Nanobody substitutions against a Bacteroidota ester cyclase

The nanobody covers a patch of helices, loops and strands on an ester cyclase from Bacteroidota. The surface is rich in acidic side chains, interspersed with lysines and nonpolar residues. Every structure and binding verdict here is predicted, not measured.

Target sequence: MNTINKESFLREFMHEIWNEKNLEKIEKYIHNQYTIHLDPGDPWQGKTLSRSEFKNRLESGSFEPFPDIHFEITSAIEEEDYVAVTWILTGTNLGKIGEHPPTKRTINTTGITVYHFKDDLINGHTQIFDRKTVMKQLGFI

Starting nanobody: QLQLVESGGGLVQAGGSMRLSCAASRNTKYLIVGWHRQAPGKQRELVAKIIAKYTDYADSVKGRFTISRDNTKNTVYLQMNSLKVEDTAVYYCAAKAGREEWSYWGQGTQVTVSS

Modelled complex:
């Protein structure tokens, strides 16, 4: 029996962790095993992360390159153990990305993530967004 | 759920220096933090901000003020040098999480520069 509103829980997670960067609260939202099932272009695709590895992915993959990263959820659909969201992602490139120095350019893109739930916690995702468009916005291509 | 507390204000002679501190209730490493000031009869103005390693300053304080952040102490500083009487104001620490509005504010600390 599902006893929580997973859409509301996910929206709170996006606000507290992704937007407010309140990383000390990761254990409130994230299962001790988090699987990235599909996320083309993500270096962690196909891996199952611990909470500390999840935090490291947030920091090195997102917060360091884009300290002002922000997700706006545009739609959400909850079904069983899933919450599918569409979103708008913004940020300013103020840290290096691989060997690329900071560009100070902004990104503005959209995407779709299906978040997976286990034991009333988020335990993975399936995600598609156009990383090539981001690279173009940053002037890498 | 971020609390900010300013300290370090007081009286200082023109030409002098003062350091303000903004203690945060949690890590601000990935937040935008700014110092604002409000002189009597004037609107509040942003004087300095820090995001990651980047800083930005109002023209009126460039070269005299320096904002810095110590993430191990959850503290942001404003070093104010070559102070002028017109720097007299209540100084506020503020923070935001990449949204355009400043959402977290301290209560302010008075800086008075005497001639």
């Amino acid at each position: 029996m599902n006893t929580i509103n997973k859409e509301s829980f996910l929206r709170e997670f996006m606000h507290e962790i992704w937007n407010e960067k309140n990383l000390e609260k990761i254990e409130k939202y994230i299962h001790n095993q988090y699987t990235i099932h599909l996320d083309p272009g993500d270096p962690w695709q196909g891996k199952t992360l611990s909470r500390s590895e999840f935090k490291n992915r947030l920091e090195s993959g997102s917060f360091e390159p884009f300290p002002d990263i922000h997700f706006e959820i545009t739609s959400a659909i909850e079904e069983e153990d899933y919450v599918a969201v569409t979103w708008i992602l913004t940020g300013t490139n103020l840290g290096k990305i691989g060997e690329h120095p900071p560009t100070k350019r902004t990104i503005n893109t959209t995407g779709i993530t299906v978040y997976h739930f286990k034991d009333d916690l988020i335990n993975g995702h399936t995600q598609i967004f156009d990383r090539k468009t981001v690279m173009k916005q940053l002037g890498f291509i | 759920q971020l609390q900010l507390v300013e300290s370090g204000g007081g009286l200082v002679q023109a030409g002098g220096s003062m350091r303000l501190s903004c203690a945060a209730s949690r890590n601000t490493k990935y937040l935008i933090v700014g110092w604002h000031r409000q002189a009597p009869g004037k609107q509040r103005e942003l004087v300095a901000k820090i995001i990651a390693k980047y800083t930005d300053y109002a023209d009126s304080v460039k070269g005299r003020f320096t904002i810095s952040r110590d993430n191990t102490k959850n503290t942001v500083y404003l070093q104010m040098n070559s102070l002028k009487v017109e720097d007299t104001a209540v100084y506020y620490c503020a923070a935001k999480a990449g949204r355009e509005e400043w959402s977290y504010w301290g209560q302010g600390t008075q800086v008075t520069v005497s001639s």

Numbering is sequential along each chain, with no antibody scheme. In the binder's first recognition loop, CDR1, Arg26 and Lys29 form salt bridges with target Glu20 and Glu64 respectively, while Tyr30 lies against target Phe63 and its neighbours. CDR2 covers target Pro67, Asp68, Leu94 and Lys104, and CDR3 reaches target Glu20 and His70.

The first step builds Ala52Tyr in CDR2, and predicted binding is neither stronger nor weaker. The ring keeps alanine's contact with target Pro67 and adds Glu64, while binder Tyr54 gains a hydrogen bond to the target Leu94 backbone. The extra contacts bring no clear benefit, so alanine stays.

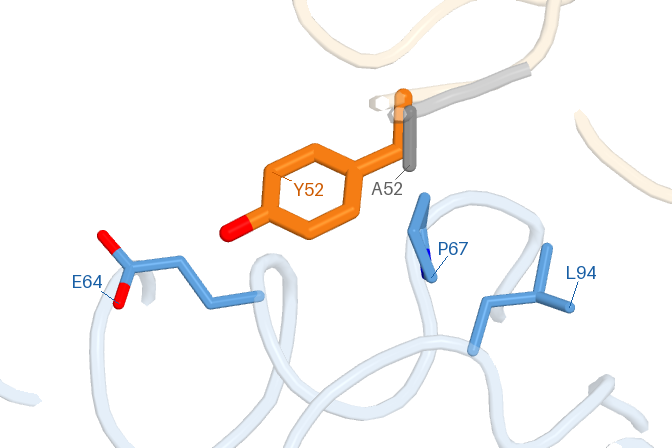
Ala52Tyr, with the old side chain gray, the new one orange, and target Glu64, Pro67 and Leu94 blue. In every panel, a dashed line is a polar contact in that particular model; the text goes by what most predictions agree on, which may be fewer bonds.

My read on Arg26Thr is a large predicted loss of affinity. Besides its salt bridge, arginine hydrogen-bonds to the target Glu20 backbone and rests against Asn22. The variant has no reliable placement, perhaps because threonine is too short to reach these partners, and is dropped.

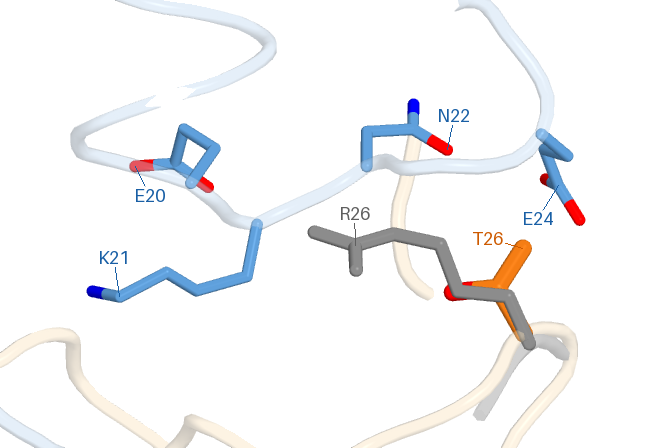
Arg26Thr laid onto the earlier pose, beside target Glu20, Lys21, Asn22 and Glu24.

With Arg26Tyr, Lys29His and Arg99Leu together, the nanobody is predicted to perform far worse. The step removes both CDR1 salt bridges and replaces the arginine touching target His70, and no convincing complex emerges. Losing so much positive charge may hurt against an acidic surface, but no single substitution can be blamed. The set is discarded.

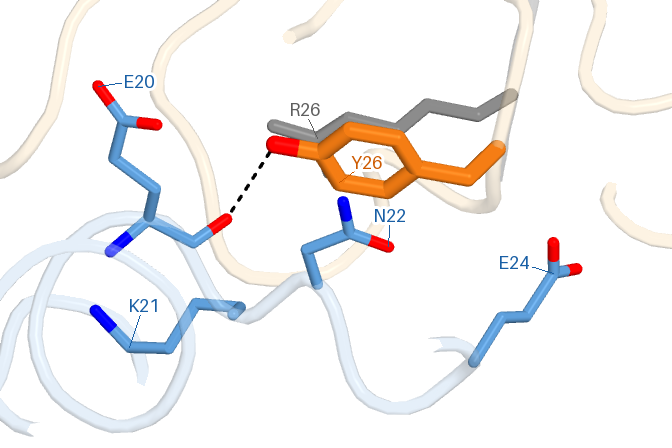
Arg26Tyr near target Glu20, Lys21, Asn22 and Glu24.

For Tyr104Phe in CDR3, the computed verdict is inconsequential. The ring still touches target Glu20 but loses its hydrogen bond, and binder Arg26 loses its salt bridge. New contacts, from binder Leu31 to target Glu20 and binder Ala97 to target Asn19, may compensate. Tyrosine stays.

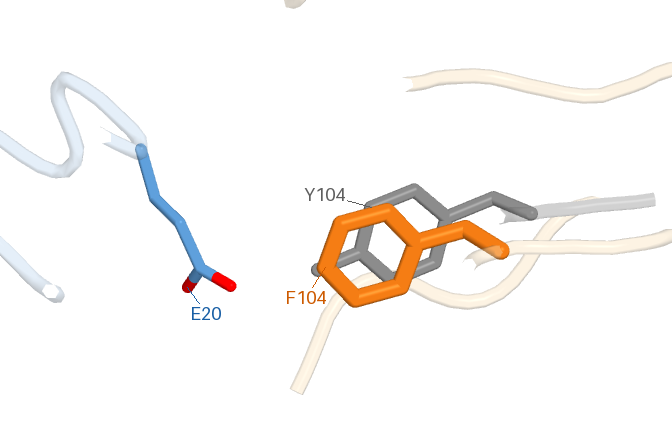
Tyr104Phe beside target Glu20.

Relative to the best design so far, Ala97Tyr greatly weakens the modelled association. This CDR3 alanine sits against target Glu20, whereas the tyrosine variant cannot be placed with confidence. There may be too little room for a ring, and alanine is retained.

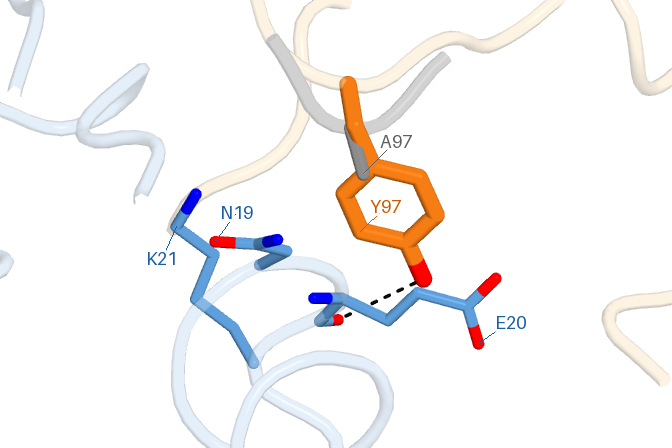
Ala97Tyr with target Asn19, Glu20 and Lys21.

The Tyr54Val and Ala97Leu variant, again built from the starting design, is the weaker predicted binder. Leucine still meets target Glu20, but valine gives up tyrosine's contacts with target Leu94 and Lys104. The nanobody shifts, gaining some contacts while binder Tyr30 leaves target Glu64 and binder Ala52 leaves target Pro67. Either substitution could be responsible, and neither is kept.

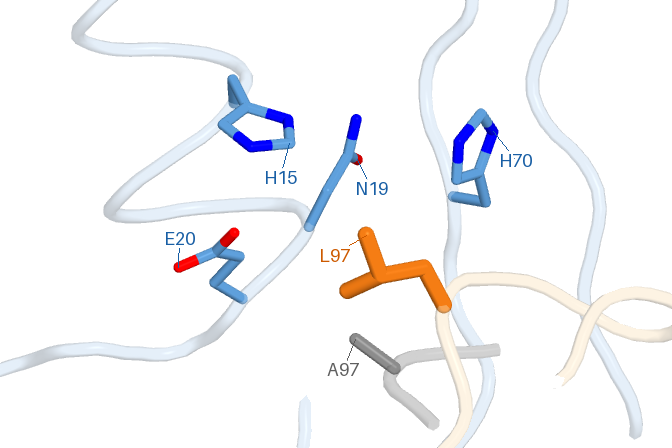
Ala97Leu with target His15, Asn19, Glu20 and His70.

I read Val33Met, Ala97Thr and Trp102Tyr as probably making no real difference to predicted affinity. Threonine keeps alanine's contact with target Glu20, adds Asn19, and hydrogen-bonds through its own backbone to target Lys21. Binder positions 33 and 102 make no lasting target contact before or after. The starting design stands.

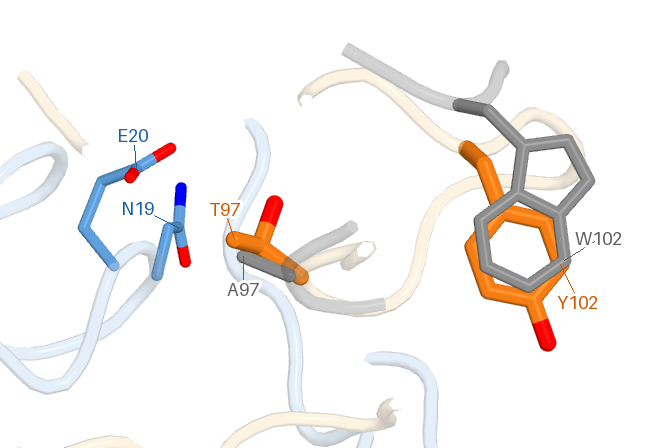
Ala97Thr and Trp102Tyr with target Asn19 and Glu20.

Against the target, Tyr30Leu is expected to perform far worse. Tyrosine nestles among target Lys21, Glu59, Phe63 and Glu64, hydrogen-bonding to both glutamates. Leucine has neither the broad ring nor the hydroxyl, which may explain why no dependable pose appears. It is set aside.

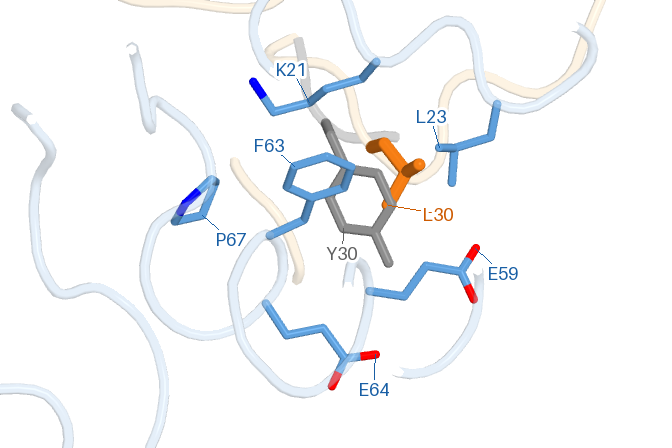
Tyr30Leu among target Lys21, Glu59, Phe63 and Glu64.

For Tyr30Asp with Gly98Ala, the computed verdict is severely detrimental. Aspartate plausibly puts a negative charge near target Glu59 and Glu64 where the ring was, while alanine replaces a CDR3 glycine that only grazes target Asp68. The pose is uncertain and the two effects cannot be separated. Both are dropped.

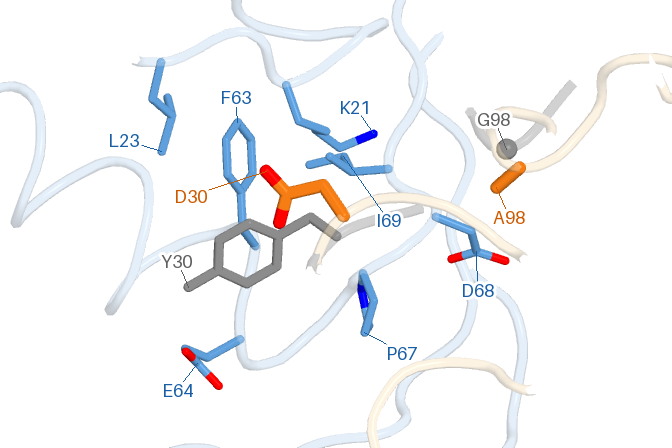
Tyr30Asp and Gly98Ala laid onto the earlier pose, near target Lys21, Phe63, Glu64 and Asp68.

Relative to the starting design, Arg26Tyr with Ile32Pro strengthens the predicted association. Tyrosine forfeits the salt bridge but preserves the hydrogen bond to the target Glu20 backbone and the contact with Asn22, so charge is dispensable here. Proline settles against target Asp68, which isoleucine only brushed. Binder Tyr30 also gains target Leu23, and binder Leu31 gains target Glu20 and Lys21, suggesting a better seated CDR1. The credit belongs to the pair, and this becomes the best design so far.

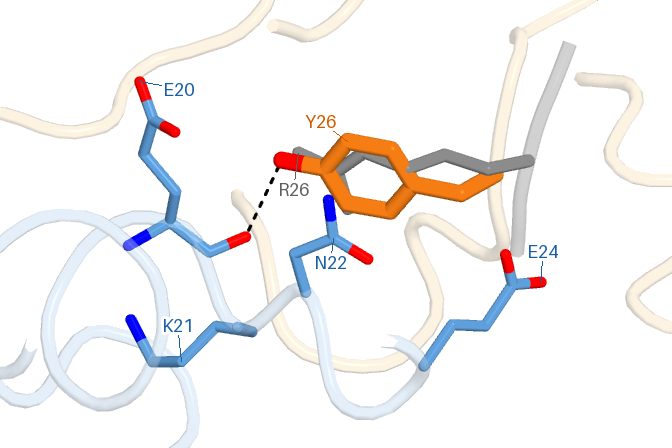
Arg26Tyr beside target Glu20, Lys21, Asn22 and Glu24.

Built on that design, Arg99Leu gives the weaker predicted binder. Arginine now rests on target Thr90, as does leucine, so the contacts do not explain the loss. A long, positive side chain may better suit the neighbourhood of target Asp68. Arginine stays.

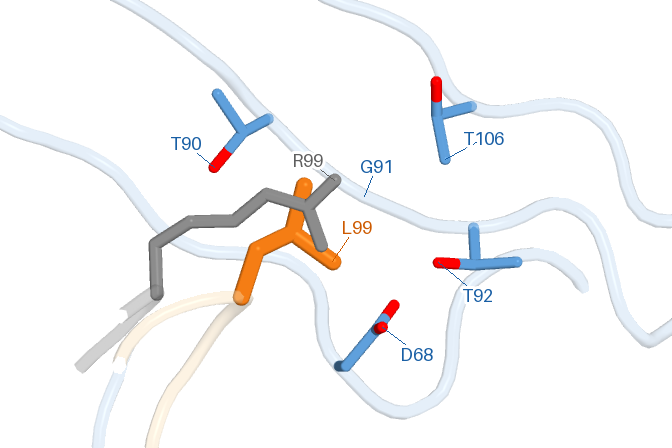
Arg99Leu with target Asp68, Thr90, Gly91, Thr92 and Thr106.

My read on Tyr30Phe with Ala97Asn is a large drop in predicted affinity. Phenylalanine touches the same target residues as tyrosine, while asparagine trades alanine's firm contact with target Glu20 for glancing ones with His15, Asn19, Glu20 and His70. The missing hydroxyl or the looser CDR3 fit could be responsible. Neither substitution is kept.

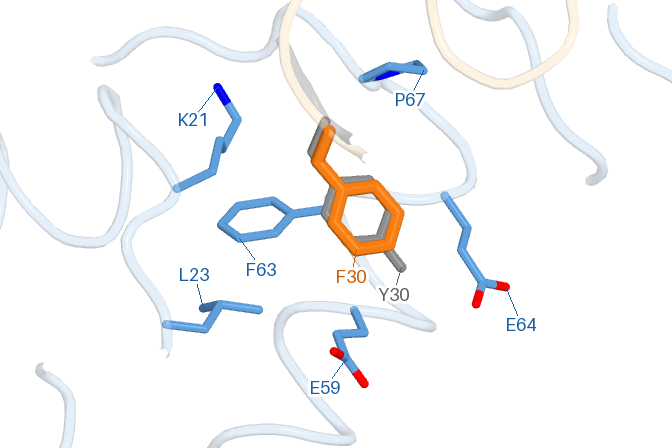
Tyr30Phe among target Lys21, Leu23, Glu59, Phe63 and Glu64.

The Tyr26Leu, Leu31Pro and Ala52Ile variant is predicted to perform far worse than the best design so far. The replaced residues together touch target Glu20, Lys21, Asn22 and Pro67, and the variant finds no trustworthy pose. Leucine's side chain cannot hydrogen-bond, and a second consecutive proline might distort CDR1, though the cause is unresolved. All three are discarded.

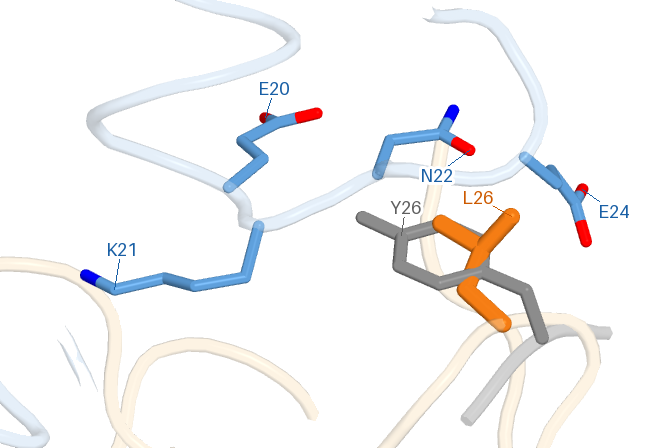
Tyr26Leu near target Glu20, Lys21, Asn22 and Glu24.

For Ile51Tyr with Tyr104Phe, the modelled verdict is strongly detrimental. Isoleucine fits against target Pro67, Asp68 and Leu94, and binder Tyr104 hydrogen-bonds to target Glu20. The variant cannot be reliably positioned and is dropped. Since Tyr104Phe alone is tolerated in the starting design, I suspect crowding at binder position 51.

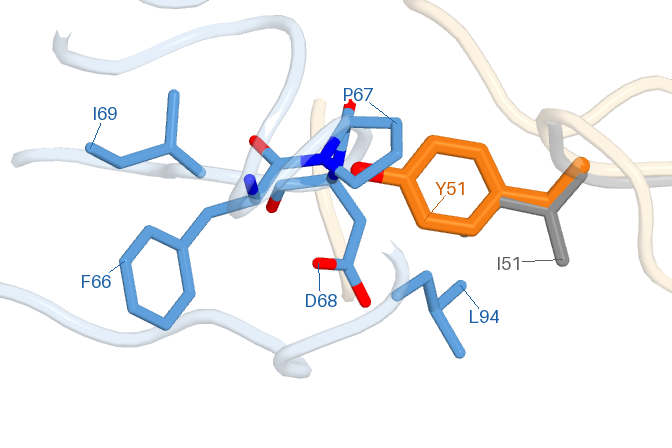
Ile51Tyr laid onto the earlier pose, near target Pro67, Asp68 and Leu94.

Relative to the best design so far, Val33Met strengthens the computed association and is carried forward. Neither side chain at this CDR1 position holds a target contact, yet binder Arg99 regains target His70 and binder Tyr104 adds a hydrogen bond to target His15. The effect looks indirect, perhaps through internal packing that adjusts CDR3.

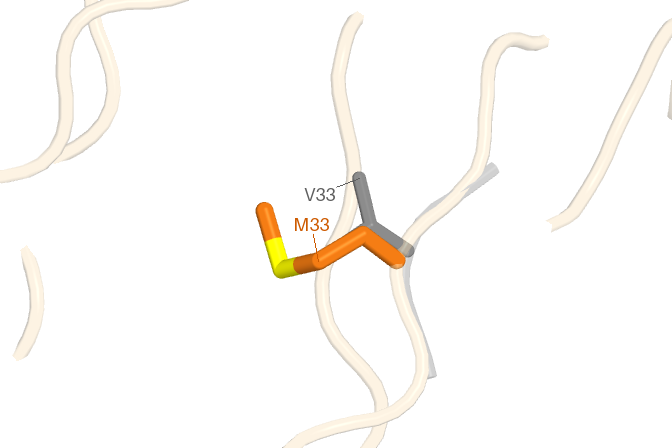
Val33Met, with no target residue close enough to be drawn.

The Lys96Arg and Ala97Thr variant, built on that design, is predicted to bind about equally well. Arginine skims target Asp68, where lysine made no steady contact, and threonine touches target Asn19 as well as Glu20. Binder Arg99 moves from target His70 to Gly91 and Thr106. This variant is not adopted.

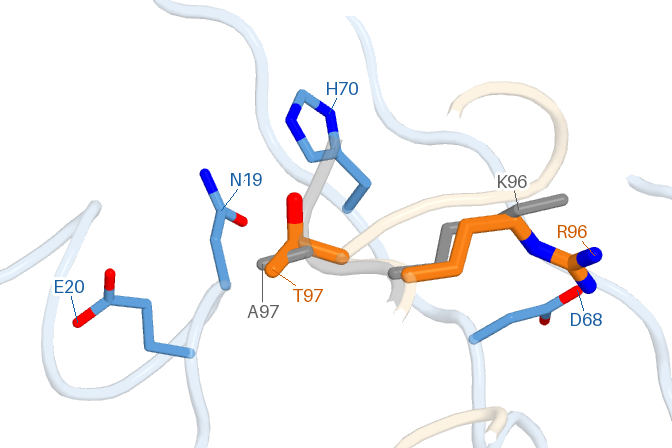
Ala97Thr and Lys96Arg with target Asn19, Glu20, Asp68 and His70.

I read Lys96Arg, Ala97Thr and Trp102Tyr together as a probable gain in predicted affinity, and all three are kept. Contacts change as in the previous step, except that binder Tyr104 also loses its hydrogen bond to target His15. Trp102Tyr is the only difference between these two variants, so it tips the balance in this background. Neither ring steadily touches the target, leaving the gain unexplained by contacts.

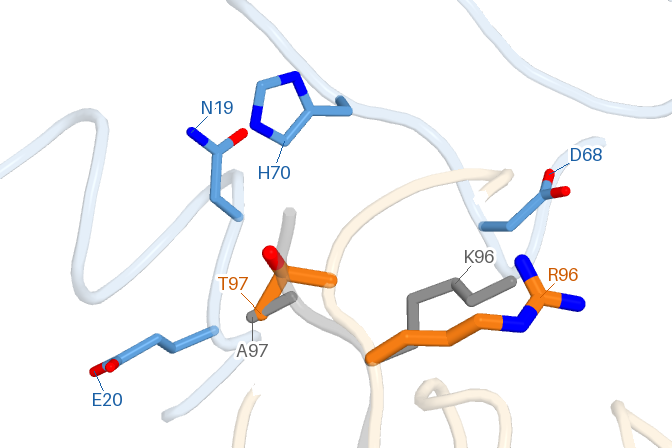
Ala97Thr and Lys96Arg beside target Asn19, Glu20, Asp68 and His70.

The best design overall carries Arg26Tyr, Ile32Pro, Val33Met, Lys96Arg, Ala97Thr and Trp102Tyr. It has a confidently modelled interface and is predicted to bind far better than the start.

Final nanobody: QLQLVESGGGLVQAGGSMRLSCAASYNTKYLPMGWHRQAPGKQRELVAKIIAKYTDYADSVKGRFTISRDNTKNTVYLQMNSLKVEDTAVYYCAARTGREEYSYWGQGTQVTVSS

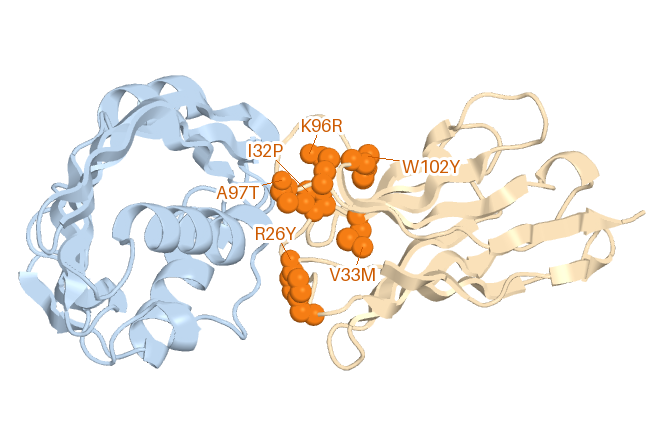
The final complex, with the target pale blue, the binder pale orange, and side chains that differ from the start as orange spheres.

The predictions favor a binder whose CDR1 lies closely along this target. That means Tyr30 against target Glu59, Phe63 and Glu64, and a long hydrogen-bond donor at position 26 for the target Glu20 backbone, best as tyrosine paired with Pro32. In CDR2 they favor keeping aliphatic Ile51 and aromatic Tyr54 over target Leu94. In CDR3 they favor a small alanine or threonine at 97 and a ring at 104, both beside target Glu20, with arginine at 99. Binder Met33 and Tyr102 appear to help indirectly and may depend on context, since a combination containing both leaves the starting design no better. The predictions argue against threonine at 26, leucine at 30 or 99, and tyrosine at 97. Less certainly, because other substitutions accompany them, they also disfavor an acid at 30 and a bulky ring at 51.